# Fitting a minibinder to a CRM domain

An exposed isoleucine, set on a strand in a site rich in arginine, stands out on the surface of this target, a CRM domain-containing protein from Betaproteobacteria.

The target sequence: MLQLSSAQRSELRAQAHNLNPVVSIAENGLTEAVLKEIDLNLRAHQLIKIRVYGDSRENRIAFYEQICAQLDAAPVQHIGKLLVVFRPAPIEKAAAEAKKSQNSRRPASEPRKTKRAHQG

The starting 92-residue minibinder: QPDFDSEQAQDVAAYFDSVAEAILRLAAGEPVNSGYNLSPEELEDFYESFSEELQTEEGFRDYFGDDLSDEIVEYFVNRAAELVARYEAIQQ

Predicted structure:
């Protein structure tokens, strides 16, 4: 599973906001064919949105974990029935896995507040 | 008016507001402007959730997770009820 800094996740969430879902996980679940399609879309776009049909949050969590583990992708956002995943292009990826993590000390940055005029 | 002090609560609020507005615009026959680019069928699917599981705290937690505060969950359950009432008023 790929690791992202807090700042990287925030940036990717903002970019993902306007994406259309490119893969769907339907009644047959996270099949080998669906995993292959997710992998192909990650290769093409690096940041993708996945729509999950059905009501089971437990299934969505399990699918998300499996996708990120098997495809070496990073979780960006799980909101409602949408899963957002990221995998950088291989050219920018480190050639070997390092066991030592890099020193990354960007805590959660300033929250952005949005006024909601229709509430209240 | 709860304090959205976690990243998770802020994400839920942004999602809820965007999708709720899109659902009401769809019902009114107006241009849909969802920030999550959901199709009309996906928005109707989500409206079904607003009218069912999101009407209760247990259902809301099953949908969005159980790590949100009671205050935040109650706030959005009340807003889901308001959305359904507004949707039904448009259908009349």
């Amino acid at each position: 599973m790929l690791q992202l800094s807090s700042a990287q996740r925030s940036e990717l969430r903002a970019q993902a906001h306007n994406l259309n879902p490119v893969v769907s996980i339907a009644e047959n679940g996270l099949t080998e064919a669906v995993l292959k399609e997710i992998d192909l879309n990650l290769r093409a776009h690096q940041l993708i949105k996945i729509r999950v049909y059905g009501d089971s949050r437990e299934n969505r969590i399990a699918f998300y974990e499996q996708i990120c583990a098997q495809l070496d992708a990073a979780p960006v956002q799980h909101i409602g029935k949408l899963l957002v995943v990221f995998r950088p292009a291989p050219i920018e990826k480190a050639a070997a896995e390092a066991k030592k993590s890099q020193n990354s000390r960007r805590p959660a940055s300033e929250p952005r507040k949005t006024k909601r005029a229709h509430q209240g | 008016q709860p304090d959205f002090d976690s990243e998770q609560a802020q994400d839920v609020a942004a999602y809820f507001d965007s999708v709720a507005e899109a659902i009401l615009r769809l019902a009114a026959g107006e241009p849909v402007n969802s920030g999550y680019n959901l199709s009309p069928e996906e928005l109707e699917d989500f409206y079904e959730s607003f009218s069912e599981e999101l009407q209760t705290e247990e259902g809301f937690r099953d949908y969005f997770g159980d790590d949100l505060s009671d205050e935040i969950v109650e706030y959005f359950v009340n807003r889901a009820a308001e959305l359904v009432a507004r949707y039904e008023a448009i259908q009349q």

All structures and outcomes here come from computation, and none from experiment. Each round mutates the reference, meaning the best design so far, and is compared with it. Mutations are always in the binder.

## The central loop and the surrounding helices

What does L38I do in the binder's central loop, between helices 1 and 2? The prediction is about level, so the reference stays. L38 only grazes target L82, and I38 has no lasting contact, so moving the side chain's branch point probably puts little at stake.

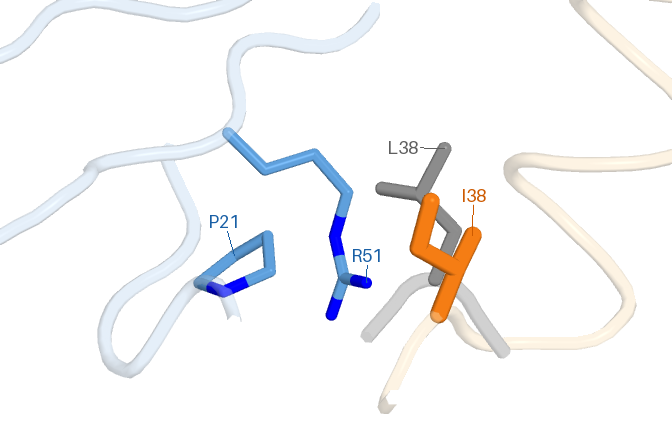
L38I near target P21 and R51, with the old binder overlaid on the new pose, the old side chain gray, the new one orange and target residues blue. Dashes in these pictures mark polar contacts in a single prediction; the discussion ignores those that don't recur across predictions.

How does Y15W + F64E fare, in helices 1 and 3? It comes out behind in the prediction and is dropped. In the reference, both rings rest against target I79, and F64 also covers target G80. The variant cannot be placed reliably. Either a larger ring or a charge beside nonpolar I79 could be responsible.

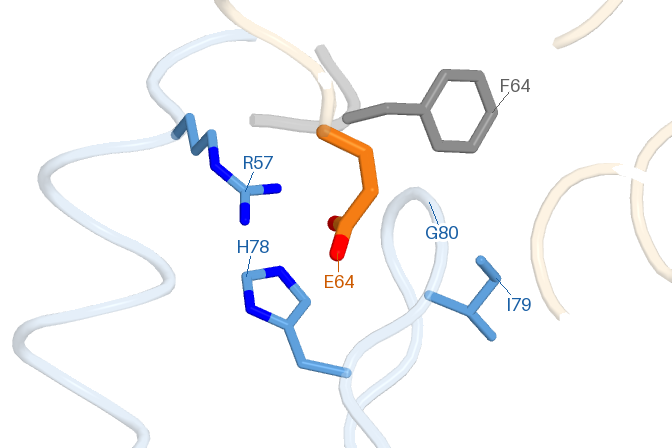
F64E, overlaid on the earlier pose, with target R57, H78, I79 and G80.

What follows from D45N + E57I, in helices 2 and 3? The variant finishes roughly even and is not kept. Position 45 trades its salt bridge with target R51 for a faint touch on target Y53, while position 57 engages the target in neither form. Binder E53 also ceases to sit near the like-charged target D55, which may offset the lost bridge.

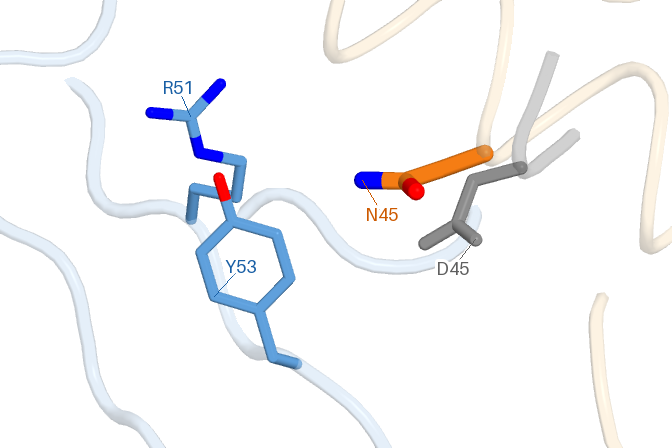
D45N beside target R51 and Y53.

Where does Q10I + G65W land, changing helix 1 and the loop after helix 3? Behind in the prediction, so neither mutation is kept. Q10 has no steady partner, and G65 just brushes target R57. With no dependable pose for the variant, the contacts do not explain the loss.

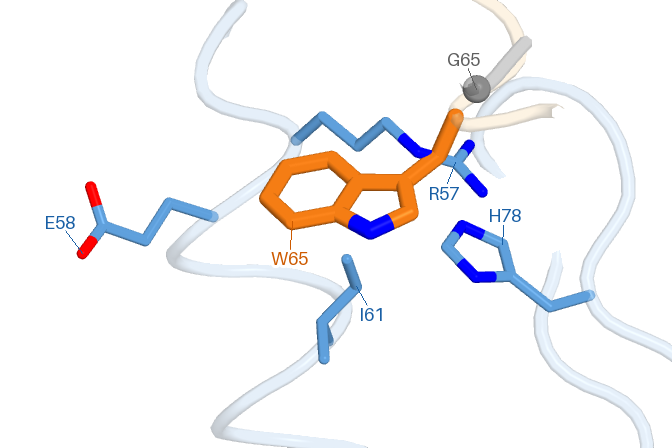
G65W, overlaid on the earlier pose, with target R57, E58, I61 and H78.

## The binder's loops

What happens with N37G in the central loop? It comes out far ahead in the prediction and becomes the reference. N37 lies against target N20, hydrogen bonding to it and to the backbone of target N18. G37 bonds to N20 through its own backbone, while binder S34 gains a hydrogen bond to N18 and the backbone of binder Y36 gains one to target K49. Glycine's small size and conformational freedom plausibly let the whole loop settle closer.

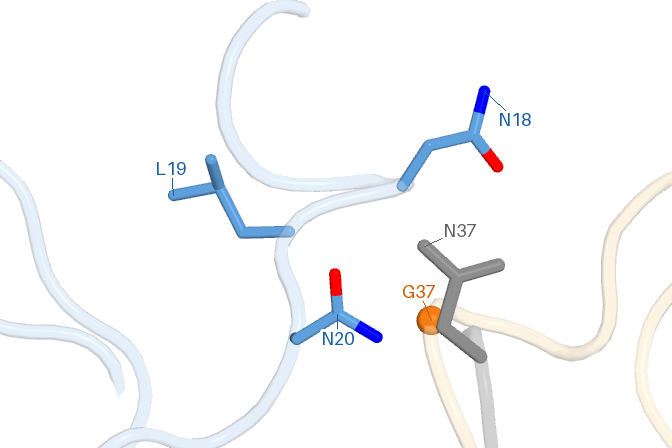
N37G alongside target N18, L19 and N20.

And G37T, at the same position? This variant falls far behind in the prediction, and glycine stays. T37 only skims target N18 and N20. The hydrogen bonds gained with glycine disappear, and binder Y36 loses its packing against target L82. Threonine branches next to the backbone, which likely obstructs the shape glycine allows.

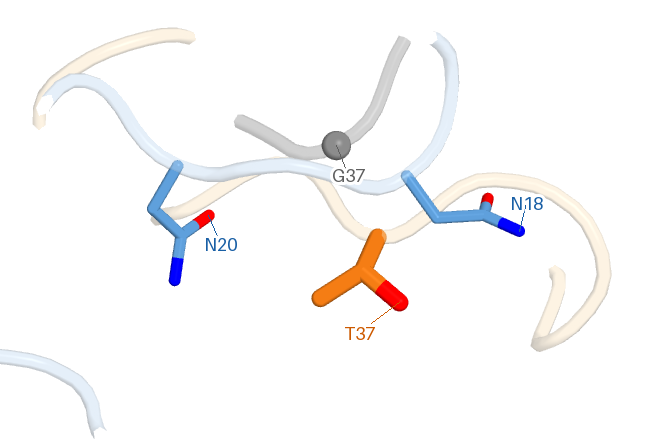
G37T with target N18 and N20, the old binder overlaid on the new pose.

How does G65W do alone, in the loop after helix 3? The prediction puts it behind, and it is set aside. Where glycine brushes target R57, tryptophan leans on target H78, and binder D66 gains a salt bridge with R57. However, hydrogen bonds from binder S34 to target N18 and from the binder's Y63 backbone to R57 are lost. The added bulk seems to disturb more than it contributes.

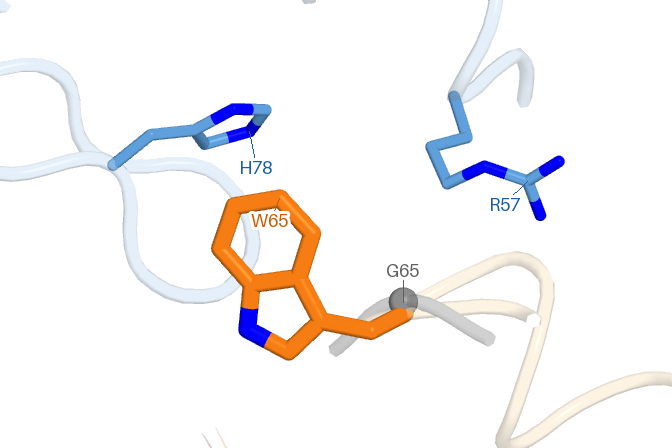
G65W next to target R57 and H78.

## Helix 1 and the central loop

What is the effect of D11Y in helix 1? It comes out far behind in the prediction and is discarded. D11 forms a salt bridge with target R13 and sits against target Q77, sharing a hydrogen bond with it. The variant has no trustworthy placement. Tyrosine cannot supply the charge, and its ring may be too large for this polar spot.

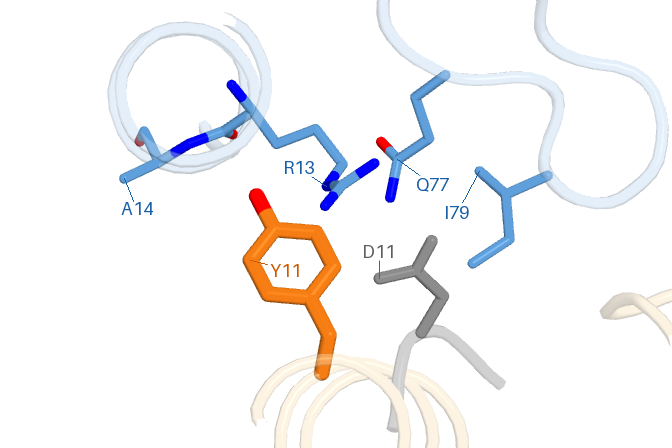
D11Y among target R13, A14, Q77 and I79.

What about E7L, one helical turn earlier? It ends up behind in the prediction, so E7 remains. The glutamate lies along target R13 and forms salt bridges with both it and target R9, whereas leucine keeps only a glancing contact with R13. These arginines appear to favor a negative partner over a hydrocarbon.

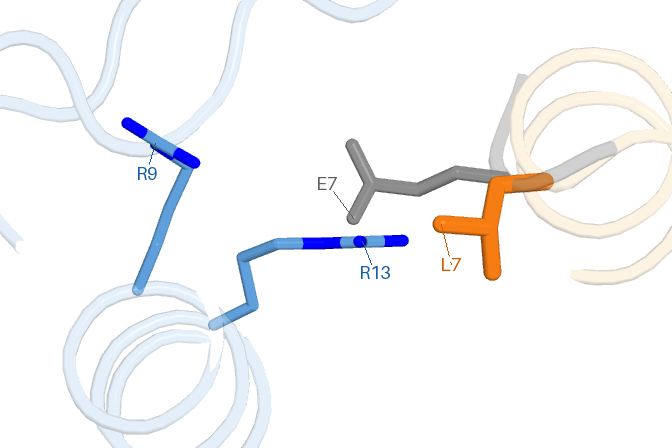
E7L facing target R9 and R13.

How does the central loop respond to Y36F + G37Q? The pair comes out behind in the prediction, leaving the reference unchanged. Y36 nestles against target H17, I79 and L82, and hydrogen bonds to target Q77 and, through its backbone, to target K49. F36 merely grazes target H17 and N18, as Q37 does target N18 and N20. Binder L38 and F46 lose their hold on L82, though binder V12, Y15 and D62 gain contacts. The missing hydroxyl, the missing glycine or both could unseat the loop.

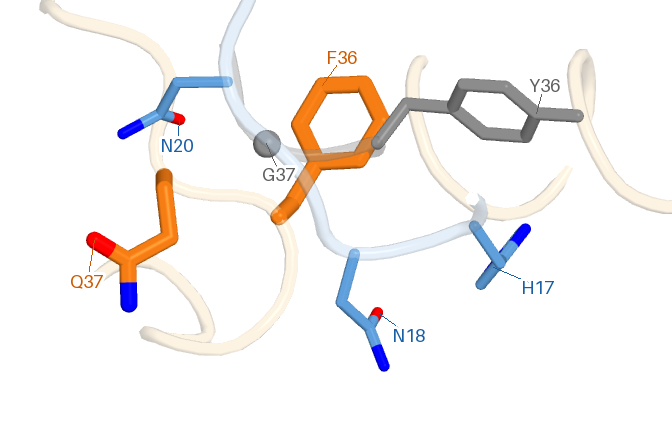
Y36F + G37Q with target H17, N18 and N20, the old binder overlaid on the new pose.

## Helices 1 and 2

What does F46W bring to helix 2? The prediction leaves it far behind, and it is not retained. F46 fits against target R51 and L82, but the tryptophan variant finds no reliable pose. The larger ring system may not fit the available space.

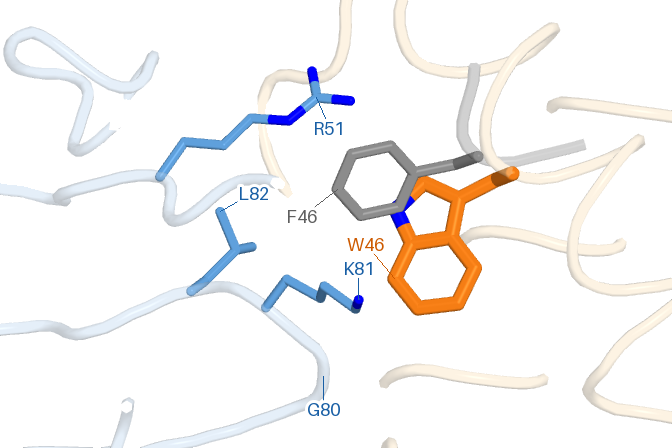
F46W near target R51, G80, K81 and L82.

How does A14L + D45E compare, with one mutation in each helix? It comes out ahead in the prediction, and both mutations enter the reference. Binder A14 hardly reaches target H17, while leucine rests against it. E45 preserves the salt bridge that D45 makes with target R51, adds packing there and hydrogen bonds to target Y53. Longer reach plausibly helps at both positions, but this round cannot divide the credit.

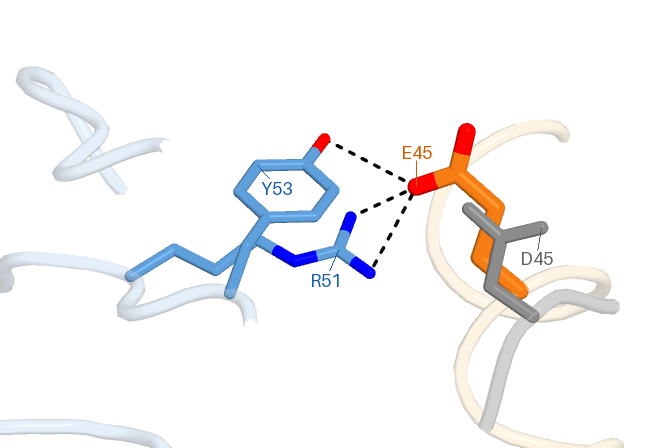
D45E with target R51 and Y53.

Where does V12F, in helix 1, leave the design? Far behind in the prediction, so valine stays. V12 makes only light contact with target I79, and the variant cannot be positioned with confidence. A light contact need not imply spare room, and the ring may crowd the helix against the target.

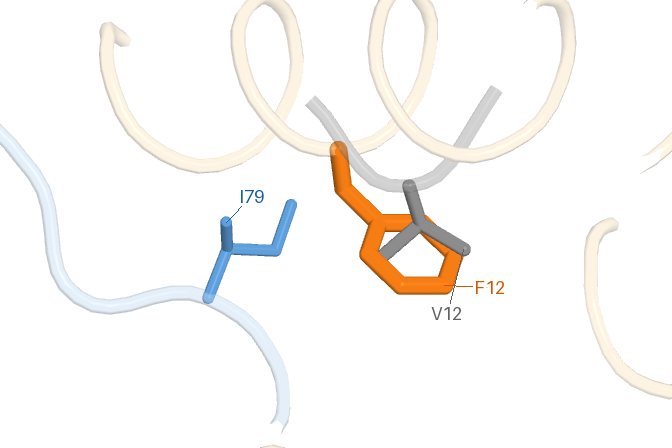
V12F beside target I79.

What comes of F46E in helix 2? It moves ahead in the prediction and is the new reference. Glutamate gives up phenylalanine's contact with target L82 but still lies against target R51, now with a salt bridge. Binder E42 gains packing against R51, while binder E45 shifts its packing from R51 to target Y53. A slender acid apparently suits this position because it can meet both the arginine's carbon chain and its charge.

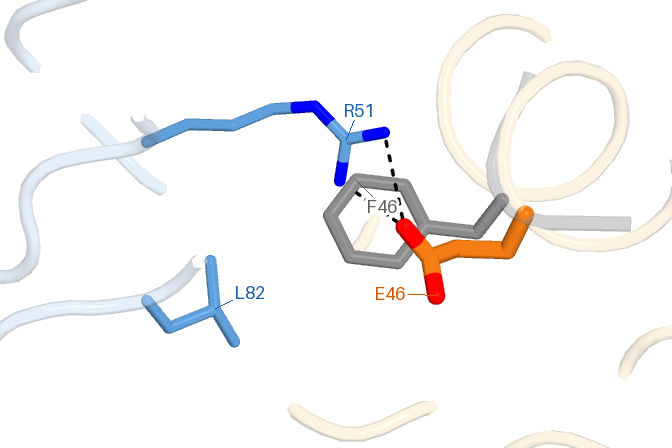
F46E next to target R51 and L82.

## Helices 2 and 3

What does F64D do in helix 3? It comes out far behind in the prediction and is dropped. F64 covers target I79 and G80. Aspartate still touches I79, hydrogen bonds to the G80 backbone and forms a salt bridge with target R57. Binder V12, Y15 and D66 also gain contacts, while binder E46 loses its packing against target R51. The new contacts alone do not explain the result; losing the ring and drawing a charge out of water may cost more than they return.

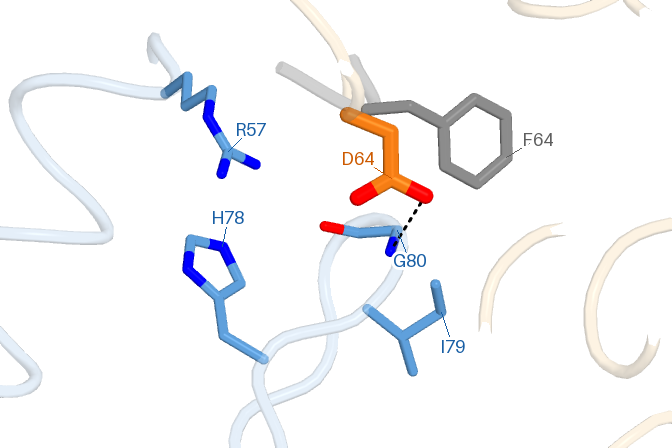
F64D among target R57, H78, I79 and G80.

How does E42H + Y63Q fare, in helices 2 and 3? The prediction places it far behind, and the reference holds. H42 keeps glutamate's packing against target P21 and R51 and adds a hydrogen bond to target Y53. Q63 keeps tyrosine's backbone hydrogen bonds to target R57 and R60 and its contact with target G80 and K81. Elsewhere, binder Y36 loses its hydrogen bond to target Q77, and binder E46 its packing against R51. Those losses, the removed charge or the removed tyrosine ring may matter, but neither mutation can be singled out.

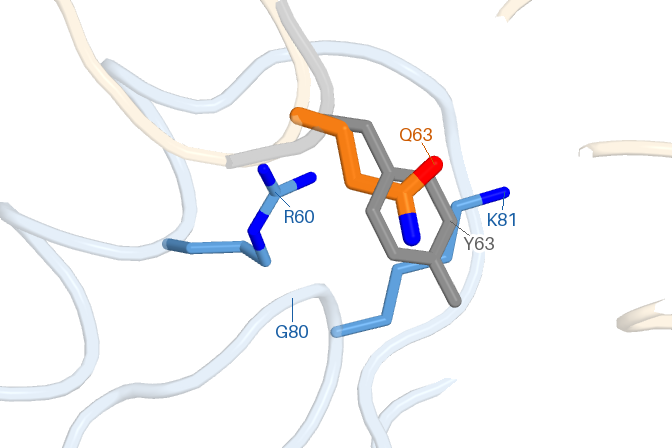
Y63Q with target R60, G80 and K81.

## The whole interface

The best design carries A14L + N37G + D45E + F46E and comes out far ahead of the start in the prediction, with a confidently modelled interface.

Its sequence: QPDFDSEQAQDVALYFDSVAEAILRLAAGEPVNSGYGLSPEELEEEYESFSEELQTEEGFRDYFGDDLSDEIVEYFVNRAAELVARYEAIQQ

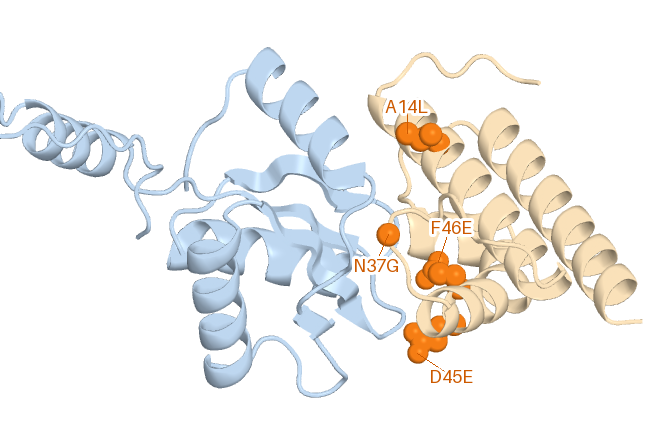
The final complex, with the target pale blue, the binder pale orange and side chains that differ from the start as orange spheres.

The predictions favor a binder that covers the target's I79, G80 and L82 with aromatic and nonpolar side chains, here Y15, Y36, L38 and F64. Binder Y63 extends that cover to target K81 while its backbone bonds to target R57 and R60. At binder position 37, glycine is preferred, offering a backbone hydrogen bond to target N20.

Around this patch, the predictions favor acids facing arginines: binder E7 at target R9 and R13, binder D11 at R13, and binder E42, E45 and E46 around target R51. The move to E45 is supported only together with binder L14, which meets target H17.

They disfavor larger aromatic residues at binder positions 11, 12, 46 and 65, leucine in place of the acid at 7, and threonine at 37. They also disfavor an acid at 64, where a ring against the nonpolar patch does better even with a salt bridge on offer.